User: Which surface of the target, an SH3b domain-containing protein from bacteria, does this nanobody cover?
Target: MPRAFRGAFLAALLTLTIATPVMATSGPGCLVVVNVASNDALNMRARPSANARIVDVLPPQTHGIIHLDGACQPAGAPWASRWCPVTHYNGDRTIKGWVKARFVRDSDCP
Starting nanobody: DVQLQASGGGSVQAGGSLRLSCVASQNIDRLLEMGWYRQVPGSQRERVALIVRESLLYAGSVEGRFTISRDNAKNSIYLQMNNLKPEDSAVYYCRAIKDGEYWGQGTQVTVSS

Structure prediction before any mutation:
């Protein structure tokens, strides 16, 4: 006399890898000069130091293109104390150097 | 080093004009910046007018009255000061940026009512 039946208990539960969202890293973008008076210009330096040779000057409204070349250093320091590696494009000139992070902010590249 | 010599100061009545000159010891087209600052005794130096490449930058208090210009052949910059006011009275300094900051000697401007 017959009849099997009933009752697999199952626990098939797998789910869900929660994909943590991969934050898109904003690659290096461009910068605009901030916290500099309209009648002044930001110094751009050969090295990440206020004592380094000045290699360029960046007026806040007419500086042309400032490209951020990499992370502002050092990574463990407060933002305002960091130095950012940049390339400045102004007409046919291209100059590499460093600017103090407190005087720049992110902007779209043209 | 850059040596700078400023001149052209003097006394004038309010509403008058003066022209300041600054001569550099080397070609000014090799400099990153040149400009004029002024100082009243007991205060910090104040930016008046700058030349940065093709840009001319003015303090708000002098815009429309003062004009900065350059003459590369004479290694000179100028400040034409029109409609002078008593609050324009100060010692005026020329400054240049090359690989660092260089200052000229001051020239006195005195504007009487």
């Amino acid at each position: 006399m017959p009849r099997a039946f009933r009752g697999a208990f199952l626990a098939a539960l797998l789910t869900l890898t929660i994909a943590t969202p991969v934050m898109a890293t904003s690659g290096p973008g461009c910068l605009v000069v901030v916290n500099v008076a309209s009648n002044d210009a930001l110094n751009m330096r050969a090295r990440p130091s206020a004592n380094a040779r000045i290699v360029d000057v960046l007026p806040p409204q007419t500086h042309g293109i400032i490209h951020l070349d990499g992370a502002c250093q050092p990574a463990g320091a407060p933002w305002a104390s960091r130095w950012c590696p940049v390339t400045h494009y102004n007409g046919d000139r291209t100059i590499k150097g460093w600017v103090k992070a407190r005087f720049v902010r992110d902007s779209d590249c043209p | 080093d850059v040596q700078l010599q400023a001149s052209g100061g003097g006394s004038v009545q309010a509403g008058g004009s003066l022209r300041l000159s600054c001569v550099a010891s080397q070609n000014i087209d090799r400099l990153l910046e040149m400009g004029w600052y002024r100082q009243v005794p007991g205060s910090q130096r104040e930016r008046v007018a700058l030349i940065v490449r093709e840009s001319l930058l003015y303090a708000g208090s002098v815009e429309g009255r003062f004009t900065i210009s350059r003459d590369n052949a004479k290694n000179s910059i100028y400040l034409q000061m029109n409609n002078l006011k008593p609050e324009d009275s100060a010692v005026y300094y020329c400054r240049a940026i090359k690989d660092g900051e260089y200052w000229g000697q001051g020239t006195q401007v005195t504007v009487s009512s």

Reply: It covers the target's stretch from R53 to T62, where I54, V55, V57 and P59 offer nonpolar surface around an acidic D56, and a polar loop carrying N39 and D40. Numbering is sequential along each chain, with no antibody scheme. All structures and outcomes here are computed, and nothing is measured.

User: Binder E33, in CDR1, only grazes target A41 and V57. Does E to Q at position 33 help or hurt?

Reply: It is predicted to help greatly, and the edit carries forward. Q33 grazes the same residues. Elsewhere, binder R47 adds a hydrogen bond to target N39 and binder I97 reaches target V57, while binder L50 leaves target D40 and binder V52 leaves target V57. Removing a charge beside nonpolar surface probably makes the side chain cheaper to bury.

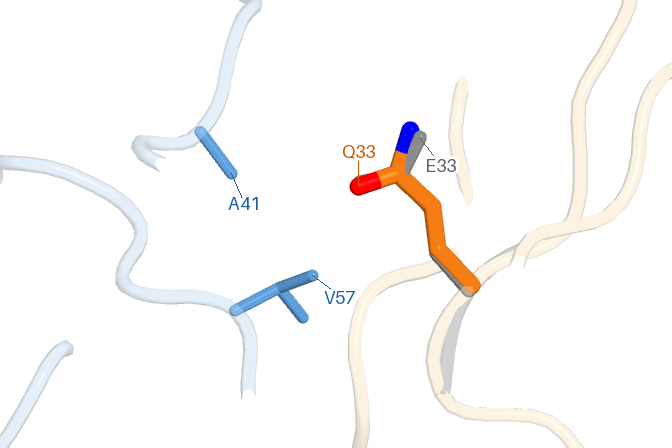
E to Q at position 33 near target A41 and V57, with the old side chain gray, the new one orange and target residues blue. In every panel, a dashed line is a polar contact in that particular model; the text counts only contacts that most of the models share.

User: Binder E101, in CDR3, has no steady target contact. True or false: E to Y at position 101 would boost affinity.

Reply: False; predicted affinity drops sharply. The mutant has no reliable pose, and the old contacts offer no explanation.

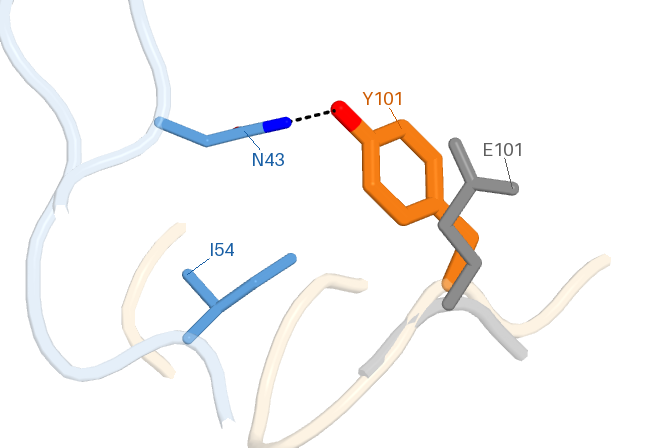
E to Y at position 101, with target N43 and I54.

User: Binder Q33 lightly brushes target A41 and V57. Would Q to F at position 33 compromise the binder's hold?

Reply: Yes, severely, according to the prediction. No convincing complex emerges. A rigid ring may be too bulky where glutamine fits.

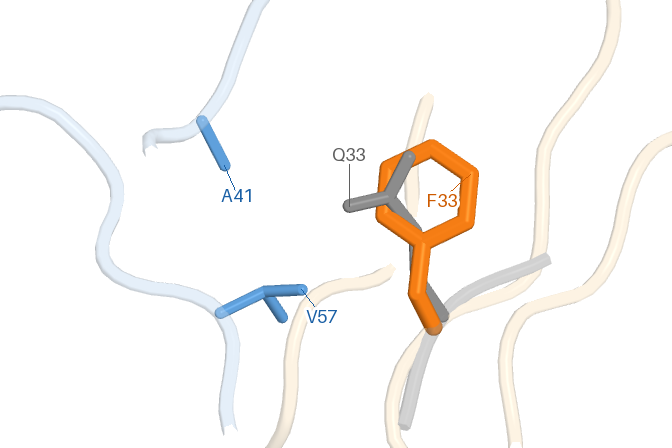
Q to F at position 33, with target A41 and V57.

User: Binder R53, in CDR2, forms a salt bridge with target D56 and lies near the like charge of target R93. Predict the consequence of R to P at position 53.

Reply: Much weaker engagement is expected, with the binder's placement left uncertain. Proline cannot offer D56 a hydrogen bond, and it may distort the loop.

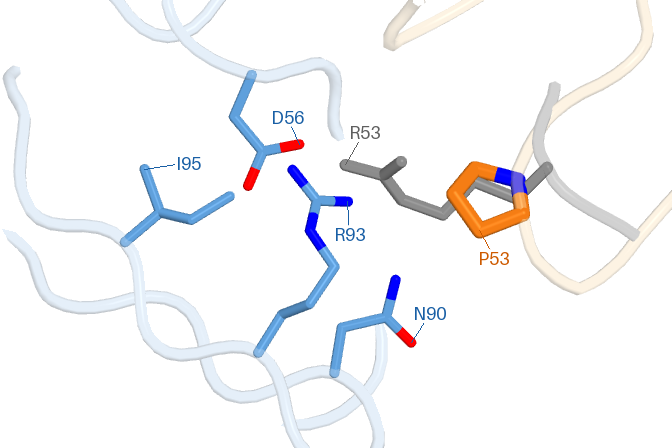
R to P at position 53, with target D56, N90, R93 and I95.

User: Take that same arginine, between target D56 and R93. Does R to Y at position 53 give better affinity than the best design so far?

Reply: Yes, better predicted affinity, so Y53 stays alongside Q33. It hydrogen bonds to target D56 and R93 and rests against target V57. Tyrosine probably keeps a partner for the acid while removing the repulsion from R93, and its ring adds nonpolar contact.

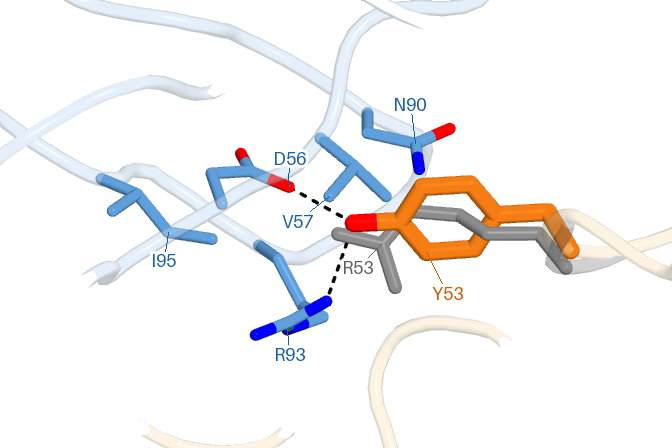
R to Y at position 53, with target D56, V57, N90, R93 and I95.

User: Binder I97, in CDR3, sits against target I54. Does I to Y at position 97 help or hurt?

Reply: It hurts badly in the prediction, which settles on no clear pose. The larger ring probably crowds a nonpolar contact that suits isoleucine.

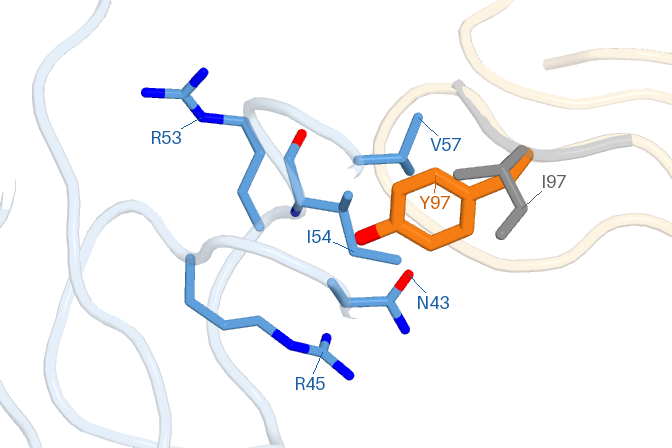
I to Y at position 97, laid onto the earlier design's pose, with target N43, R45, R53, I54 and V57.

User: Binder Y53 hydrogen bonds to target D56 and R93 and leans on V57. True or false: Y to K at position 53 would boost affinity.

Reply: False; computed affinity falls a long way. Lysine forms a salt bridge with D56 but puts positive charge back beside R93. The V57 contact goes, as does a hydrogen bond from binder R47 to target N39. The salt bridge apparently cannot repay these costs.

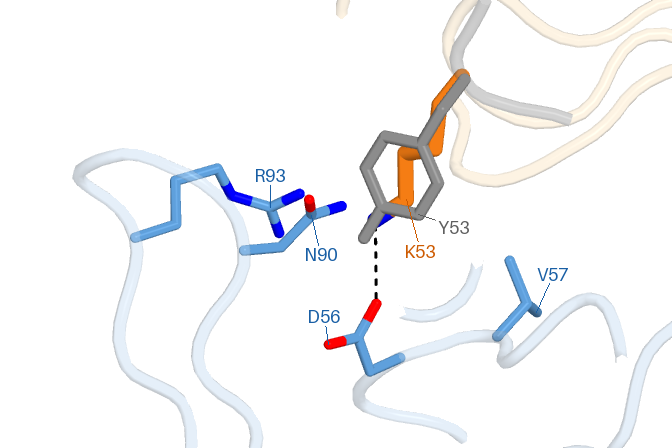
Y to K at position 53, with target D56, V57, N90 and R93.

User: Binder D99, in CDR3, lies against target R53 and makes a backbone-to-backbone hydrogen bond with target I54. Would D to E at position 99 compromise the hold?

Reply: Unlikely; the predicted hold is about the same, and D99 stays. Glutamate loses the packing against target R53 but keeps the backbone bond and the negative charge, which may matter more.

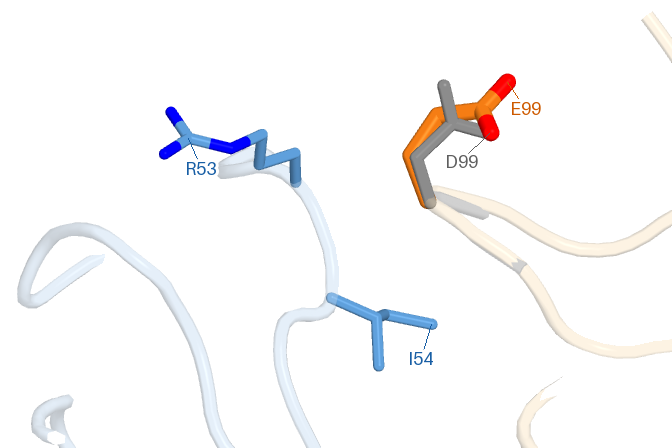
D to E at position 99, with target R53 and I54.

User: Binder K98, also in CDR3, makes only glancing contact with target I54. Predict the consequence of K to G at position 98.

Reply: Far weaker engagement is predicted. Glycine still skims I54, so the contacts do not explain it. Its flexibility might loosen the backbone that positions binder I97 and D99.

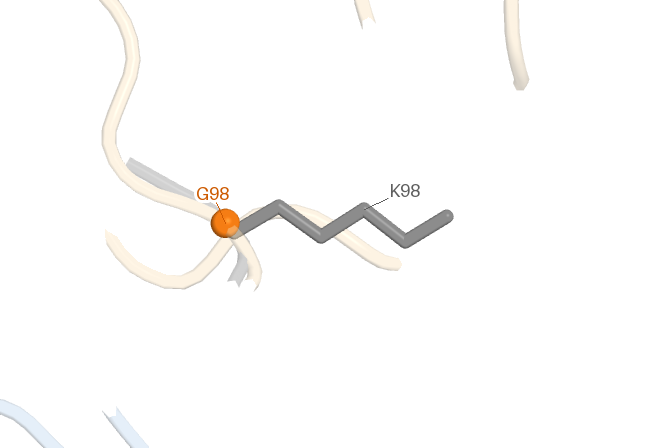
K to G at position 98, with no target residue close enough to be drawn.

User: Binder L32, in CDR1, nestles against target I54, V55, D56 and V57. Does L to F at position 32 give better affinity than the best design so far?

Reply: No, much poorer predicted affinity. Phenylalanine keeps V55 and D56 but trades I54 and V57 for target R93 and I95, and binder Y53 loses its hydrogen bond to R93. The ring seems not to fit leucine's place, shifting the interface.

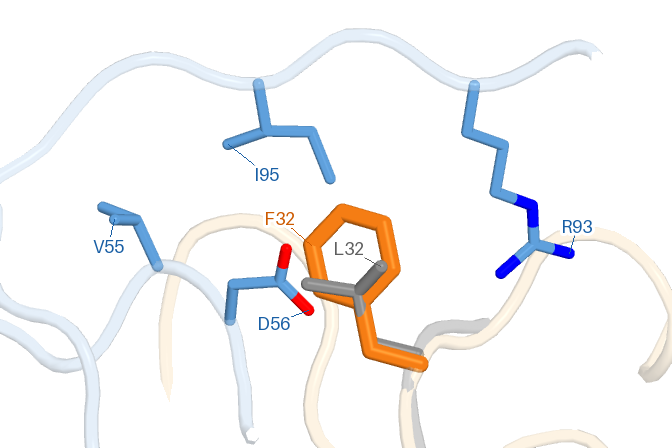
L to F at position 32, with the old binder laid onto the new pose and target V55, D56, R93 and I95 drawn.

User: Binder Y53 spans target D56, V57 and R93. Does Y to S at position 53 help or hurt?

Reply: It is expected to hurt a great deal, and no dependable pose is found. Serine has a hydroxyl too, but probably lacks the reach to bridge D56 and R93 or cover V57.

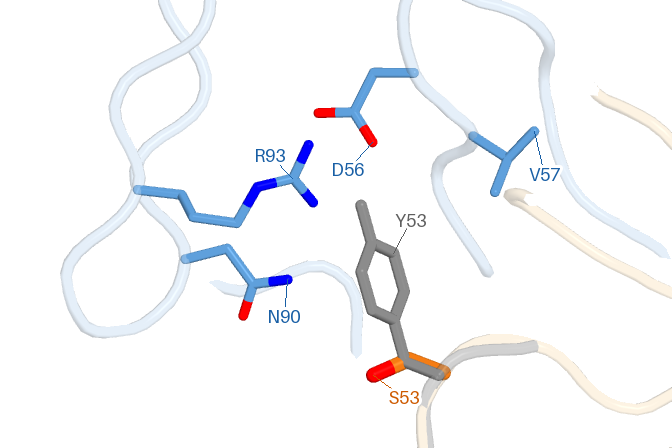
Y to S at position 53, laid onto the earlier design's pose, with target D56, V57, N90 and R93.

User: Binder Y58, in CDR2, just brushes target N39. True or false: Y to F at position 58 would boost affinity.

Reply: False; predicted affinity stays about level, and Y58 remains. Phenylalanine brushes N39 in the same way, suggesting that the hydroxyl contributes little.

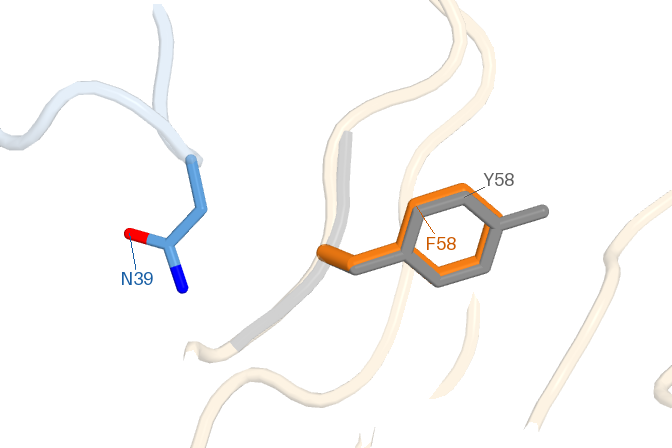
Y to F at position 58, with target N39.

User: Binder E101 still has no steady contact in the best design so far. Would E to Y at position 101 compromise the hold now?

Reply: Unlikely; the hold is predicted to tighten, and this mutant becomes the best design so far. Y101 hydrogen bonds to target N43. The earlier mutant with this edit differs only in having binder R53 in place of Y53. Perhaps Y53 steadies the pose enough for the new hydroxyl to find its partner.

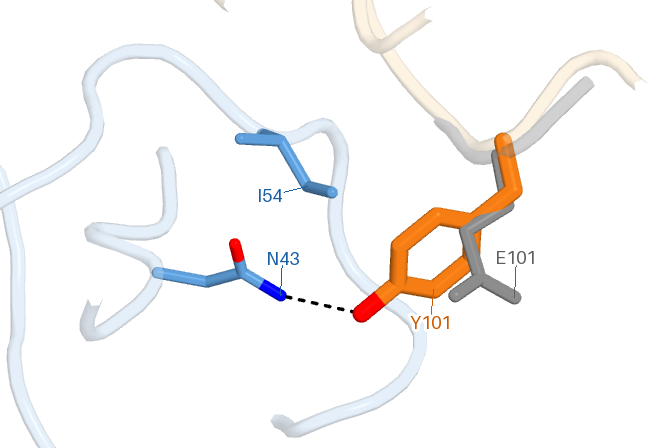
E to Y at position 101, with target N43 and I54.

User: Binder V52, in CDR2, now fits against target A41, V57 and P59. Predict the consequence of V to R at position 52.

Reply: The prediction is much weaker engagement, without a trustworthy pose. A long, charged side chain probably cannot fit among these nonpolar residues.

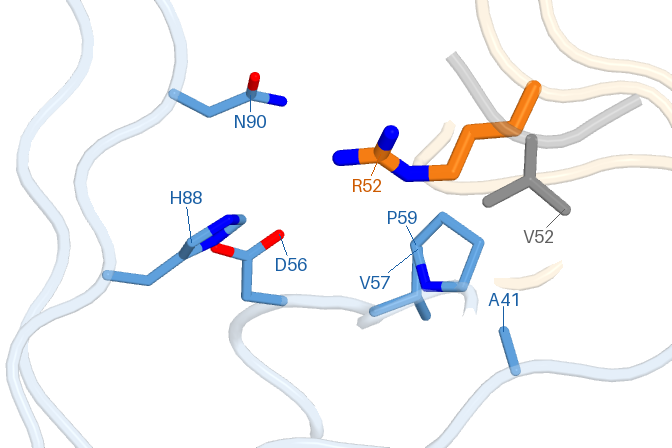
V to R at position 52, laid onto the earlier design's pose, with target A41, D56, V57, P59, H88 and N90.

User: Binder R30, in CDR1, makes no lasting contact with the target. Does R to S at position 30 give better affinity than the best design so far?

Reply: No, about equal predicted affinity, so R30 is kept. Serine makes no lasting contact either, as expected for a position outside the interface.

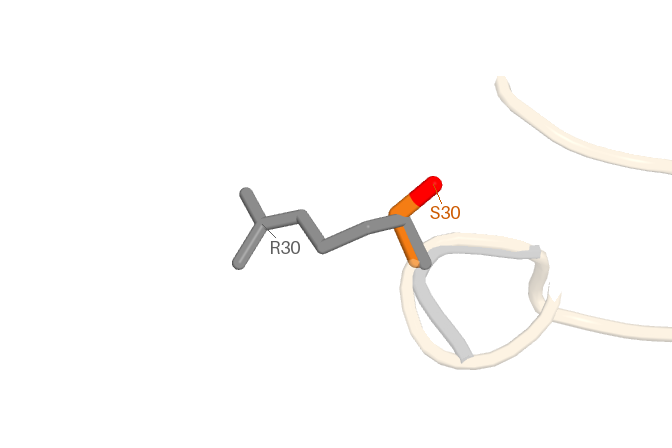
R to S at position 30, with no target residue close enough to be drawn.

User: Binder D99 touches target R53 and pairs with the backbone of target I54. Does D to I at position 99 help or hurt?

Reply: It hurts heavily in the prediction, leaving the pose unresolved. Since glutamate is tolerated, this spot may need an acidic or polar side chain near target R53. Isoleucine's branching could also disturb the backbone pairing.

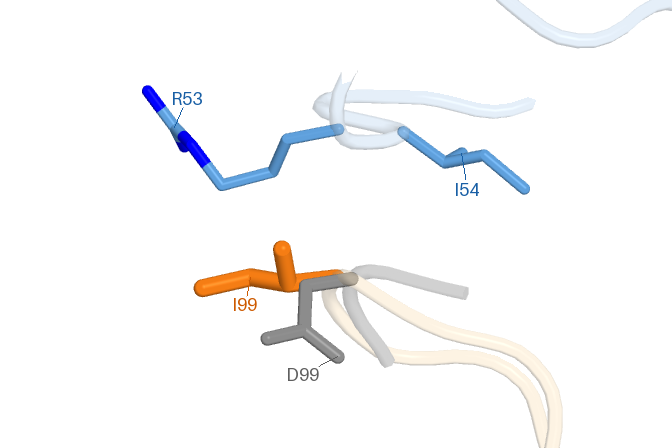
D to I at position 99, laid onto the earlier design's pose, with target R53 and I54.

User: Binder L57, in CDR2, presses on target N39. True or false: L to S at position 57 would boost affinity.

Reply: False; modelled affinity goes down steeply. Serine still touches N39, and binder L50 regains target D40, but binder R47 loses a hydrogen bond to N39 and binder Y53 slips off target V57. Leucine's bulk may brace these neighbouring contacts.

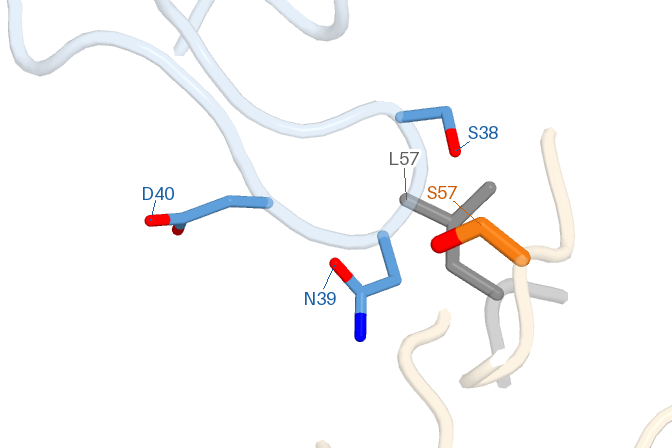
L to S at position 57, with target S38, N39 and D40.

User: Binder V52 sits among target A41, V57 and P59. Would V to L at position 52 compromise the hold?

Reply: Yes, it is predicted to compromise it badly, and no firm pose appears. Leucine is nonpolar like valine, so together with the arginine result this points to a limit on size or shape.

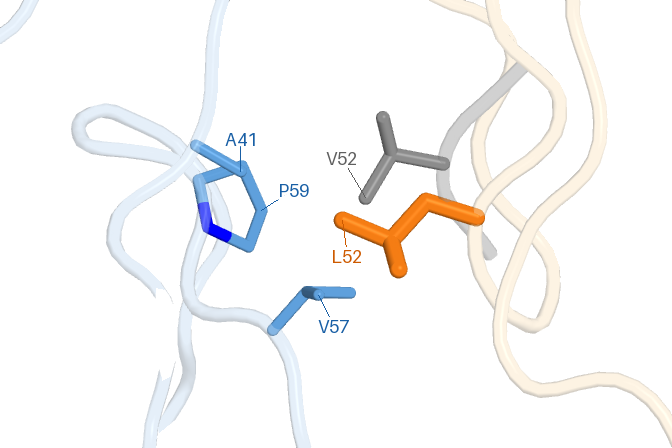
V to L at position 52, with target A41, V57 and P59.

User: Which design is best overall?

Reply: The one combining E to Q at position 33, R to Y at position 53 and E to Y at position 101. It is predicted to bind far better than the start, with a confidently modelled interface.
Final nanobody: DVQLQASGGGSVQAGGSLRLSCVASQNIDRLLQMGWYRQVPGSQRERVALIVYESLLYAGSVEGRFTISRDNAKNSIYLQMNNLKPEDSAVYYCRAIKDGYYWGQGTQVTVSS

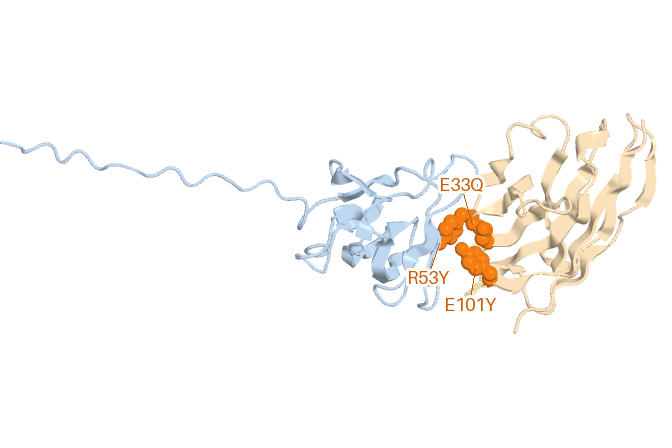
The final complex, with the target pale blue, the binder pale orange and the side chains that differ from the start as orange spheres.

User: What does this target want from a binder?

Reply: The predictions favor closely fitted aliphatic side chains on its nonpolar surface: binder L32 along target I54 to V57, binder V52 against target A41, V57 and P59, and binder I97 on target I54 and V57. Neutral glutamine suits binder position 33. Tyrosine suits position 53, where in the final model it hydrogen bonds to target D56 and packs against V57 and R93. With that in place, binder Y101 usefully reaches target N43.

Binder position 99 favors an acid, with its backbone paired to target I54. Binder R47, in the framework, hydrogen bonds to target N39 and forms a salt bridge with D40, while binder S55 hydrogen bonds to target T62, though neither is tested by an edit. Binder positions 30 and 58 tolerate the changes tried.

The predictions argue against larger side chains at binder positions 32, 33, 52 and 97, positive charge, proline or serine at 53, serine at 57, glycine at 98 and isoleucine at 99.